Sequence variants of a minibinder against an SH3b domain-containing protein

The target is an SH3b domain-containing protein, with the sequence: MNRKLRRTLASAACALALAAGTLLGTAATAHADGHGSGWYGVWAANVNIRTGGEWCQIAPSVDRCPNVQAQVGAPRAVFVYCQVEGDQVVGGNPYWVWVATTDNTRGYMASYYLNNRTDWIDGLPLC

The starting minibinder has the sequence: QYPLDPAEYERLRVEVRALIAEYHAAGRAGDTAGARRVHDEIERLYPSDVLSAILTDIINIGML

Predicted starting complex, target first:
């Protein structure tokens, strides 16, 4: 039972240039602008950036990722590389993100604490 | 560094990612026994050094 994780992606938005100026904007934008990898603000205080063993990488949680490598909080940002489903839901959000701080400390944090509207972040690769 | 040829390593990486997806699907379904079975299968199939190398590469690929 080997099944690849493939979701037909309904792009949250498509960005494309247009011809004649009357074209449908979604095709004209041709750009899935779901933020992707990049810098995201952190809205909470003292958010832990965590590491652990293999199961921290597979399914992050506080228990599986016991090592706190850094803390970040508003108004700081983190560079977000990828997202993965954790073993722990935080604030109703099941996803965790692999990030780097501005001083290049890396680890997982709960996606809930990012300044972002959705649980799953469009354009951000799966870890 | 894991000493497999690139094609075999790619098959392992795909296989590990698929098992991880099964683990999470079982968890979402509330299938605790199924999630435990997949957890145990991952640990049985892959020595820790192999699994660690594959997971590191999965993260690095996701970072690109």
């Amino acid at each position: 039972m080997n099944r690849k994780l493939r979701r037909t992606l309904a792009s949250a938005a498509c960005a494309l240039a247009l011809a004649a100026g009357t074209l449908l904007g979604t095709a004209a934008t041709a750009h899935a602008d779901g933020h992707g990898s990049g810098w995201y603000g952190v809205w909470a205080a003292n958010v832990n950036i965590r590491t652990g063993g293999e199961w921290c990488q597979i399914a992050p949680s506080v228990d599986r990722c016991p090592n706190v490598q850094a803390q970040v909080g508003a108004p700081r940002a983190v560079f977000v590389y990828c997202q993965v489903e954790g073993d722990q839901v935080v604030g109703g959000n099941p996803y965790w993100v692999w990030v780097a701080t501005t001083d290049n400390t890396r680890g997982y944090m709960a996606s809930y604490y990012l300044n972002n509207r959705t649980d799953w972040i469009d354009g951000l690769p799966l870890c | 560094q894991y000493p497999l040829d690139p094609a075999e390593y790619e098959r392992l990486r795909v296989e590990v990612r698929a098992l991880i997806a099964e683990y999470h699907a079982a968890g979402r379904a509330g299938d605790t026994a199924g999630a435990r079975r997949v957890h145990d299968e991952i640990e049985r199939l892959y020595p820790s050094d192999v699994l660690s190398a594959i997971l590191t590469d999965i993260i690095n690929i996701g970072m690109l």

All structures and binding effects described here are computed, not measured.

Design 1 introduces I20→Q in helix 1 and L51→F in helix 3 of the starting binder, where I20 rests against target I58 and L51 against target E54. The calculation strongly disfavors it. No reliable binding pose emerges, so new contacts cannot be assigned. Added polarity at position 20, added bulk at 51, or both may spoil the fit.

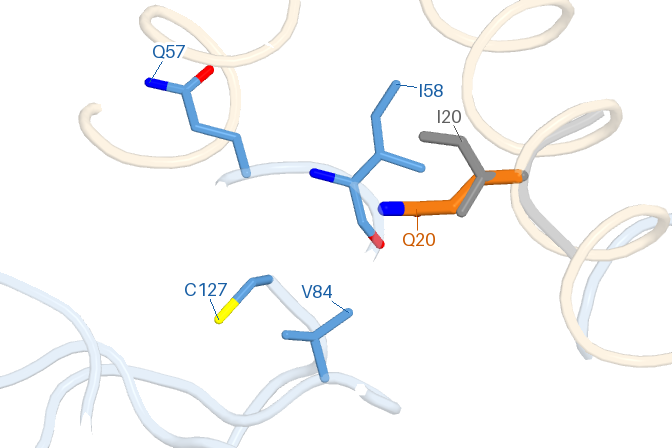
I20→Q overlaid on the parent pose, with the old side chain in gray, the new one in orange and target Q57, I58, V84 and C127 in blue. Only one of the repeated predictions is pictured each time, with dashes for its possible hydrogen bonds; the text follows the consensus of the predictions, so the two can differ.

Design 2 combines L51→S and L55→F. Both leucines contact target E54, and L55 also lies against target Q57 and I58. The pair is strongly disfavored relative to the parent sequence and cannot be placed with confidence. Shrinking one leucine while enlarging the other plausibly distorts the surface they form together.

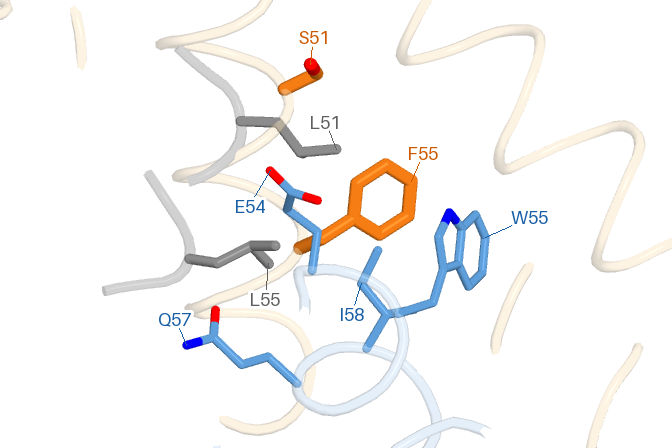
L55→F and L51→S overlaid on the parent pose, beside target E54, W55, Q57 and I58.

Design 3 carries A7→E, at a helix 1 site without stable target contact, and S48→P, which replaces a helix 3 serine hydrogen-bonded to target E54. The calculation disfavors this design. P48 only grazes E54, and binder M63 loses its packing against target W98. Proline lacks the serine hydroxyl and may also shift the helix.

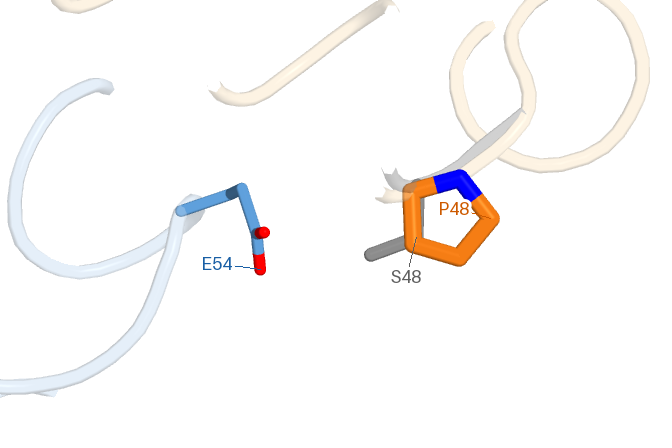
S48→P beside target E54.

Design 4 makes A18→Y and H24→V in helix 1. A18 has no persistent partner, whereas H24 hydrogen-bonds to the backbone of target I58 and E85 and packs against target A59 and E85. The variant is heavily disfavored, with no dependable pose. Valine cannot form side-chain hydrogen bonds, making it the likelier cause, although the edits are not separated.

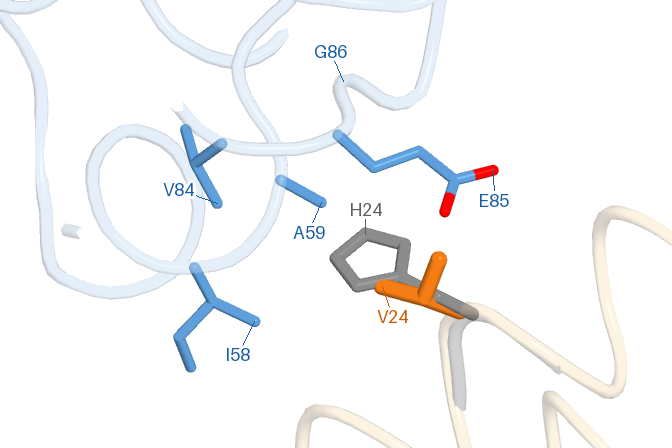
H24→V overlaid on the parent pose, near target I58, A59 and E85.

Design 5 pairs R36→D in helix 2 with L64→Q at the C terminus. Neither original residue consistently touches the target. The calculation favors this design, which becomes the parent sequence. The new residues also lack stable contacts, so the interface does not explain the gain. A more negative net charge or a more polar terminus might contribute.

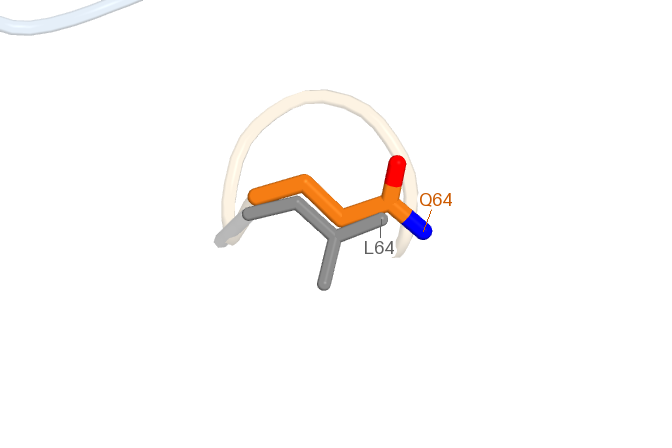
L64→Q, with no target residue close enough to be drawn.

Design 6 adds H24→Y and H39→Y to the new parent sequence. H24 bonds to the target backbone at I58 and E85, while H39, in helix 2, sits against target W55. This combination is strongly disfavored and yields no reliable pose. Tyrosine may be too large for one or both histidine sites.

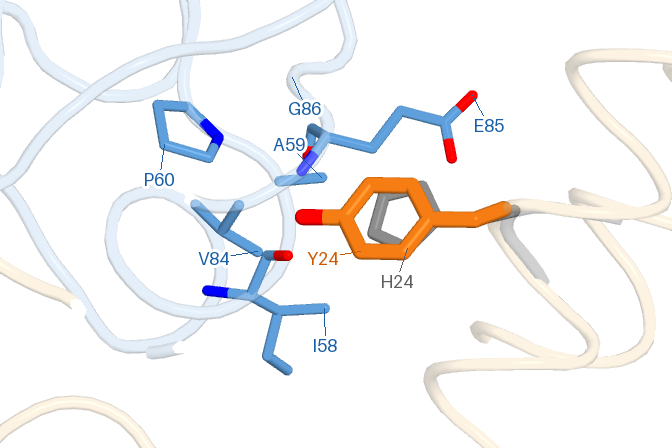
H24→Y overlaid on the parent pose, near target I58, A59, P60 and E85.

Design 7 contains Y23→W and L55→Y. Y23, in helix 1, packs against target W55 and D87 and hydrogen-bonds to target R64 and D87, while L55 covers target E54, Q57 and I58. The calculation disfavors it by a wide margin and leaves the pose uncertain. Tryptophan lacks the hydroxyl that probably makes those bonds, and a ring at position 55 may crowd the leucine site.

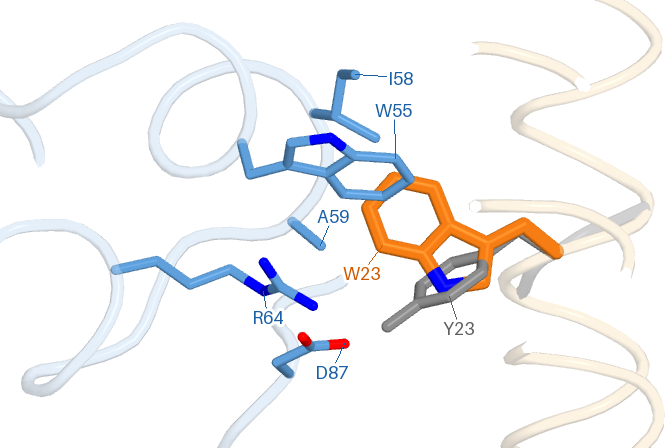
Y23→W overlaid on the parent pose, near target W55, R64 and D87.

In design 8, Y23→H replaces the tyrosine that engages target W55, R64 and D87, and G62→W replaces a helix 3 glycine that brushes target Y81, C82, P125 and L126. The design is disfavored. H23 keeps only the W55 contact, while W62 packs against C82 and P125 and bonds to the L126 backbone. Binder R17 and H24 lose their packing with target L126 and A59, respectively. The missing tyrosine bonds may outweigh the new contacts, or tryptophan may itself be too bulky.

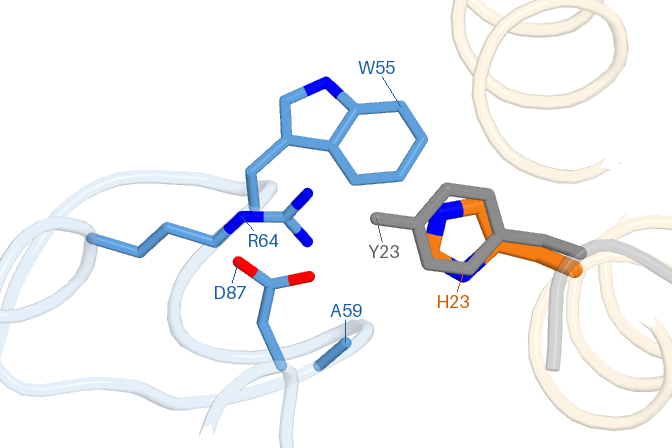
Y23→H with target W55, A59, R64 and D87.

Design 9 applies S48→Q and L51→S to residues that meet target E54, by a hydrogen bond and by packing, respectively. The calculation strongly disfavors it. Neither replacement holds a target contact, and binder S52, L55 and I59 lose their respective packing against target E54, I58 and W98. These losses suggest that the early part of helix 3 helps seat the rest.

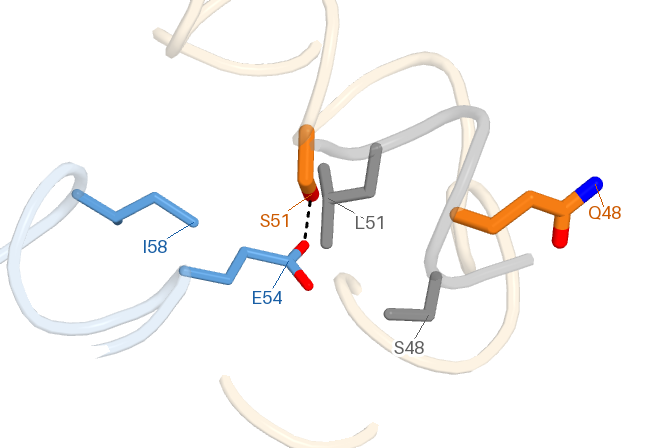
L51→S and S48→Q with target E54 and I58.

Design 10 combines L4→S, in a loop without stable target contact, and G62→A, at the glycine lightly touching target Y81, C82, P125 and L126. It is strongly favored, and both edits pass into the parent sequence. A62 packs against target C82 and C127, S4 remains unengaged, and binder R17 loses its packing with target L126. Alanine is the likelier contributor, since its methyl group can fill a small gap and stabilize a helix, but neither edit is tested alone.

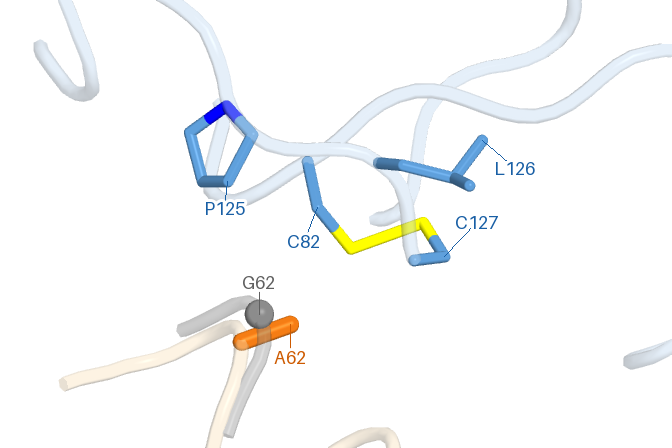
G62→A with target C82, P125, L126 and C127.

Design 11 introduces S52→R and L55→K in helix 3. S52 hydrogen-bonds to target E54, and L55 packs against target E54, Q57 and I58. The calculation heavily disfavors the pair. R52 forms a salt bridge with E54, and K55 bonds to the backbone of target Q57 and C127 but no longer covers E54. Binder E43 also approaches the like-charged E54, and binder A62 leaves C127. The new polar bonds probably do not repay that repulsion and the partial burial of a lysine.

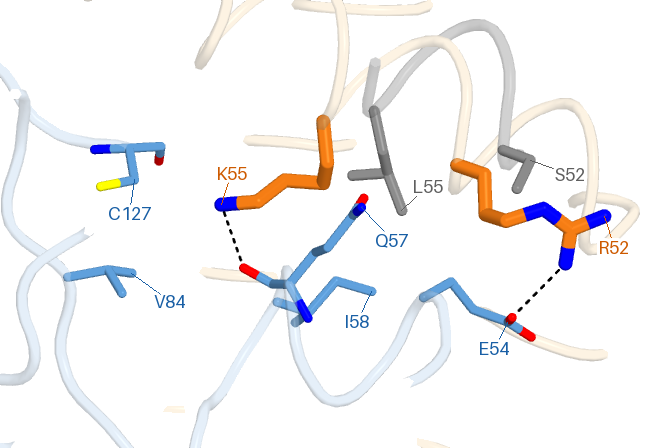
L55→K and S52→R with target E54, Q57, I58 and C127.

Design 12 carries H24→K, at the histidine contacting target I58, A59 and E85, and L55→N, at the leucine spanning target E54, Q57 and I58. It is strongly disfavored. K24 reproduces the histidine's contacts, whereas N55 bonds to the E54 backbone and retains packing only with Q57. Binder A62 again leaves target C127. Lost hydrophobic packing at position 55 is the more apparent explanation, though a cost from lysine cannot be excluded.

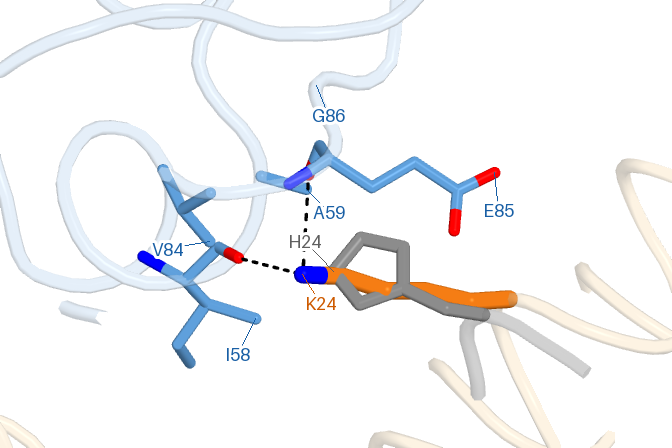
H24→K with target I58, A59 and E85.

Design 13 makes R17→A and H39→L. R17, in helix 1, hydrogen-bonds to the backbone of target C127, and H39 lies against target W55. The calculation disfavors the variant. A17 has no lasting contact, while L39 touches target R6 and W55. Binder Y23 shifts from target W55 and D87 to target I58 and A59, losing its D87 hydrogen bond. Either that shift or the missing arginine bond could be responsible.

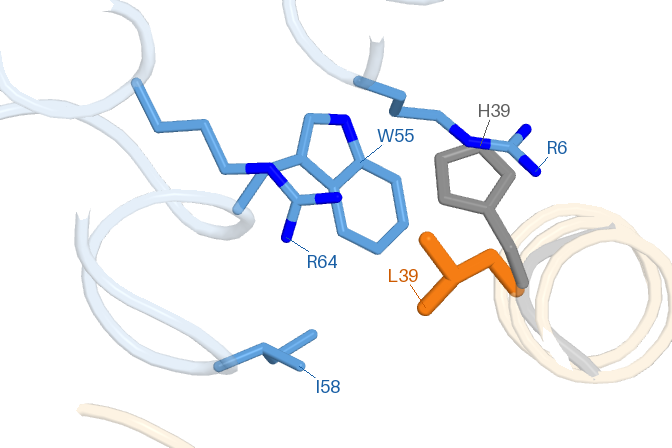
H39→L with target R6, W55, I58 and R64, the parent binder overlaid on the new pose.

In design 14, E43→F replaces a helix 2 glutamate hydrogen-bonded to target W55, and S52→K replaces the serine bonded to target E54. The design is disfavored by a large margin. Each new side chain merely packs against the same partner, with no salt bridge from K52, and binder A62 loses target C127. Packing appears to be a poor substitute for one or both hydrogen bonds.

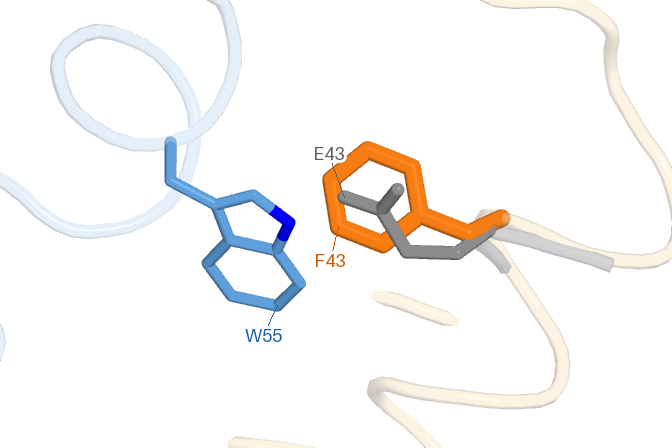
E43→F beside target W55.

Design 15 pairs H39→R, at the histidine against target W55, with I58→M, at a binder helix 3 isoleucine that skims target Q57 and C127. The calculation is essentially indifferent, and the parent sequence is retained. R39 keeps the W55 packing despite nearing the like-charged target R64, and M58 only grazes C127. Binder R17 regains target L126, while binder A62 loses C127. Both sites seem tolerant of these edits, although opposing effects could cancel.

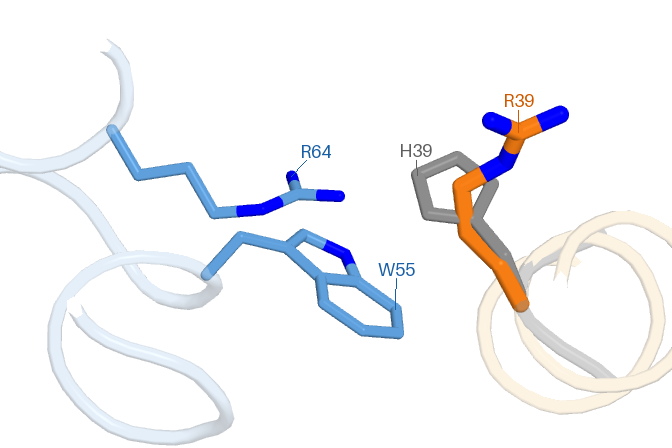
H39→R with target W55 and R64.

Design 16 contains L55→R and A62→V. L55 packs against target E54, Q57 and I58, and A62 against target C82 and C127. The pair is strongly disfavored. R55 keeps only Q57, V62 meets target Y81 and C82, and binder S48 loses its hydrogen bond to E54. A long, charged side chain probably fits the leucine site poorly, and β-branched valine may also suit the helix less well than alanine.

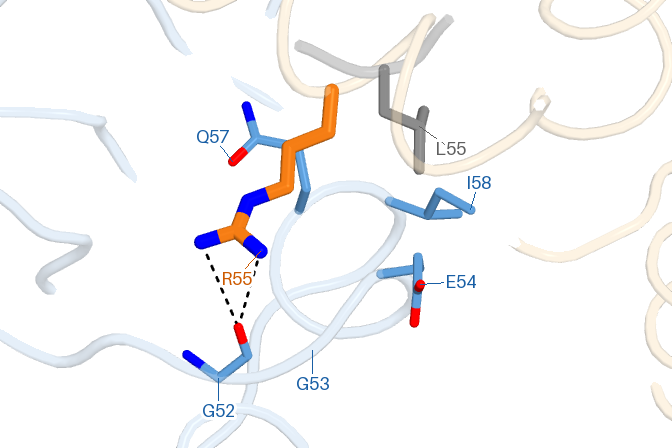
L55→R with target E54, Q57 and I58.

Design 17 introduces H39→W and I59→H. H39 contacts target W55, and I59, in helix 3, contacts target W98. The calculation strongly disfavors it. W39 reaches target R3, W55 and R64, while H59 packs against target Q57, W98 and Y108 and hydrogen-bonds to Y108. However, binder Y23 loses target D87, and binder H24 loses its bond to the target E85 backbone. The new contacts seem to come at the expense of more valuable ones on helix 1.

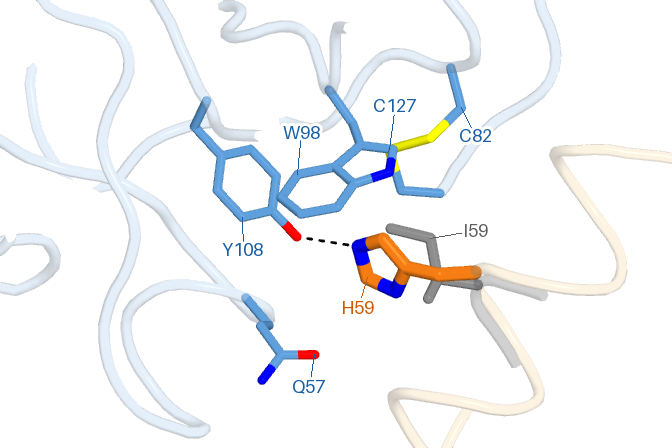
I59→H with target Q57, W98 and Y108, the parent binder overlaid on the new pose.

The best variant overall is design 10, which carries L4→S, R36→D, G62→A and L64→Q. It is strongly favored over the starting binder, and its interface is predicted with confidence.

Its sequence is: QYPSDPAEYERLRVEVRALIAEYHAAGRAGDTAGADRVHDEIERLYPSDVLSAILTDIINIAMQ

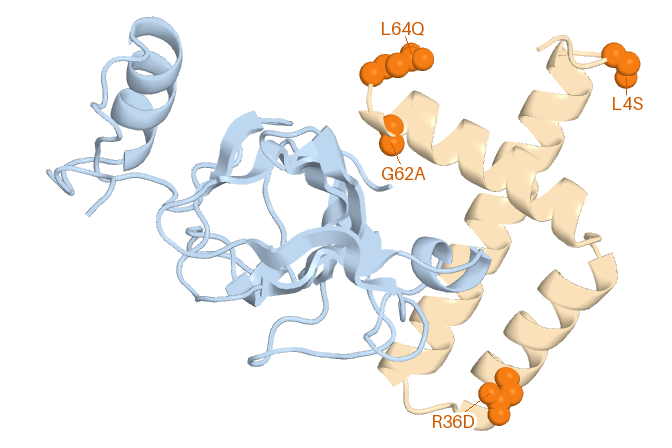
The complete complex, with the target in pale blue, the binder in pale orange and side chains that differ from the start as orange spheres.

For this target, the predictions favor a binder whose helix 1 supplies well-placed polar groups: tyrosine at 23 for target R64 and D87, histidine at 24 for the target I58 and E85 backbone, and arginine at 17 for target C127. Alongside them, binder I20 packs against target I58, and binder R28, never varied, forms a salt bridge with target E85. Helix 2 surrounds target W55 with packing from H39 and the unvaried I42 and a hydrogen bond from E43. Arginine also appears acceptable at position 39.

On helix 3, the predictions favor serines at 48 and 52 bonded to target E54, and leucines at 51 and 55 that together cover target E54, Q57 and I58. Hydrophobic I59 and the unvaried M63 meet target W98, and a small alanine at 62 fits against target C82. Every design with an aromatic, polar or charged replacement for either leucine is strongly disfavored. Because the edits come in pairs, these preferences remain inferences, but the predictions argue against giving up the leucine packing or trading the hydrogen bonds of binder Y23 and H24 for extra contacts elsewhere.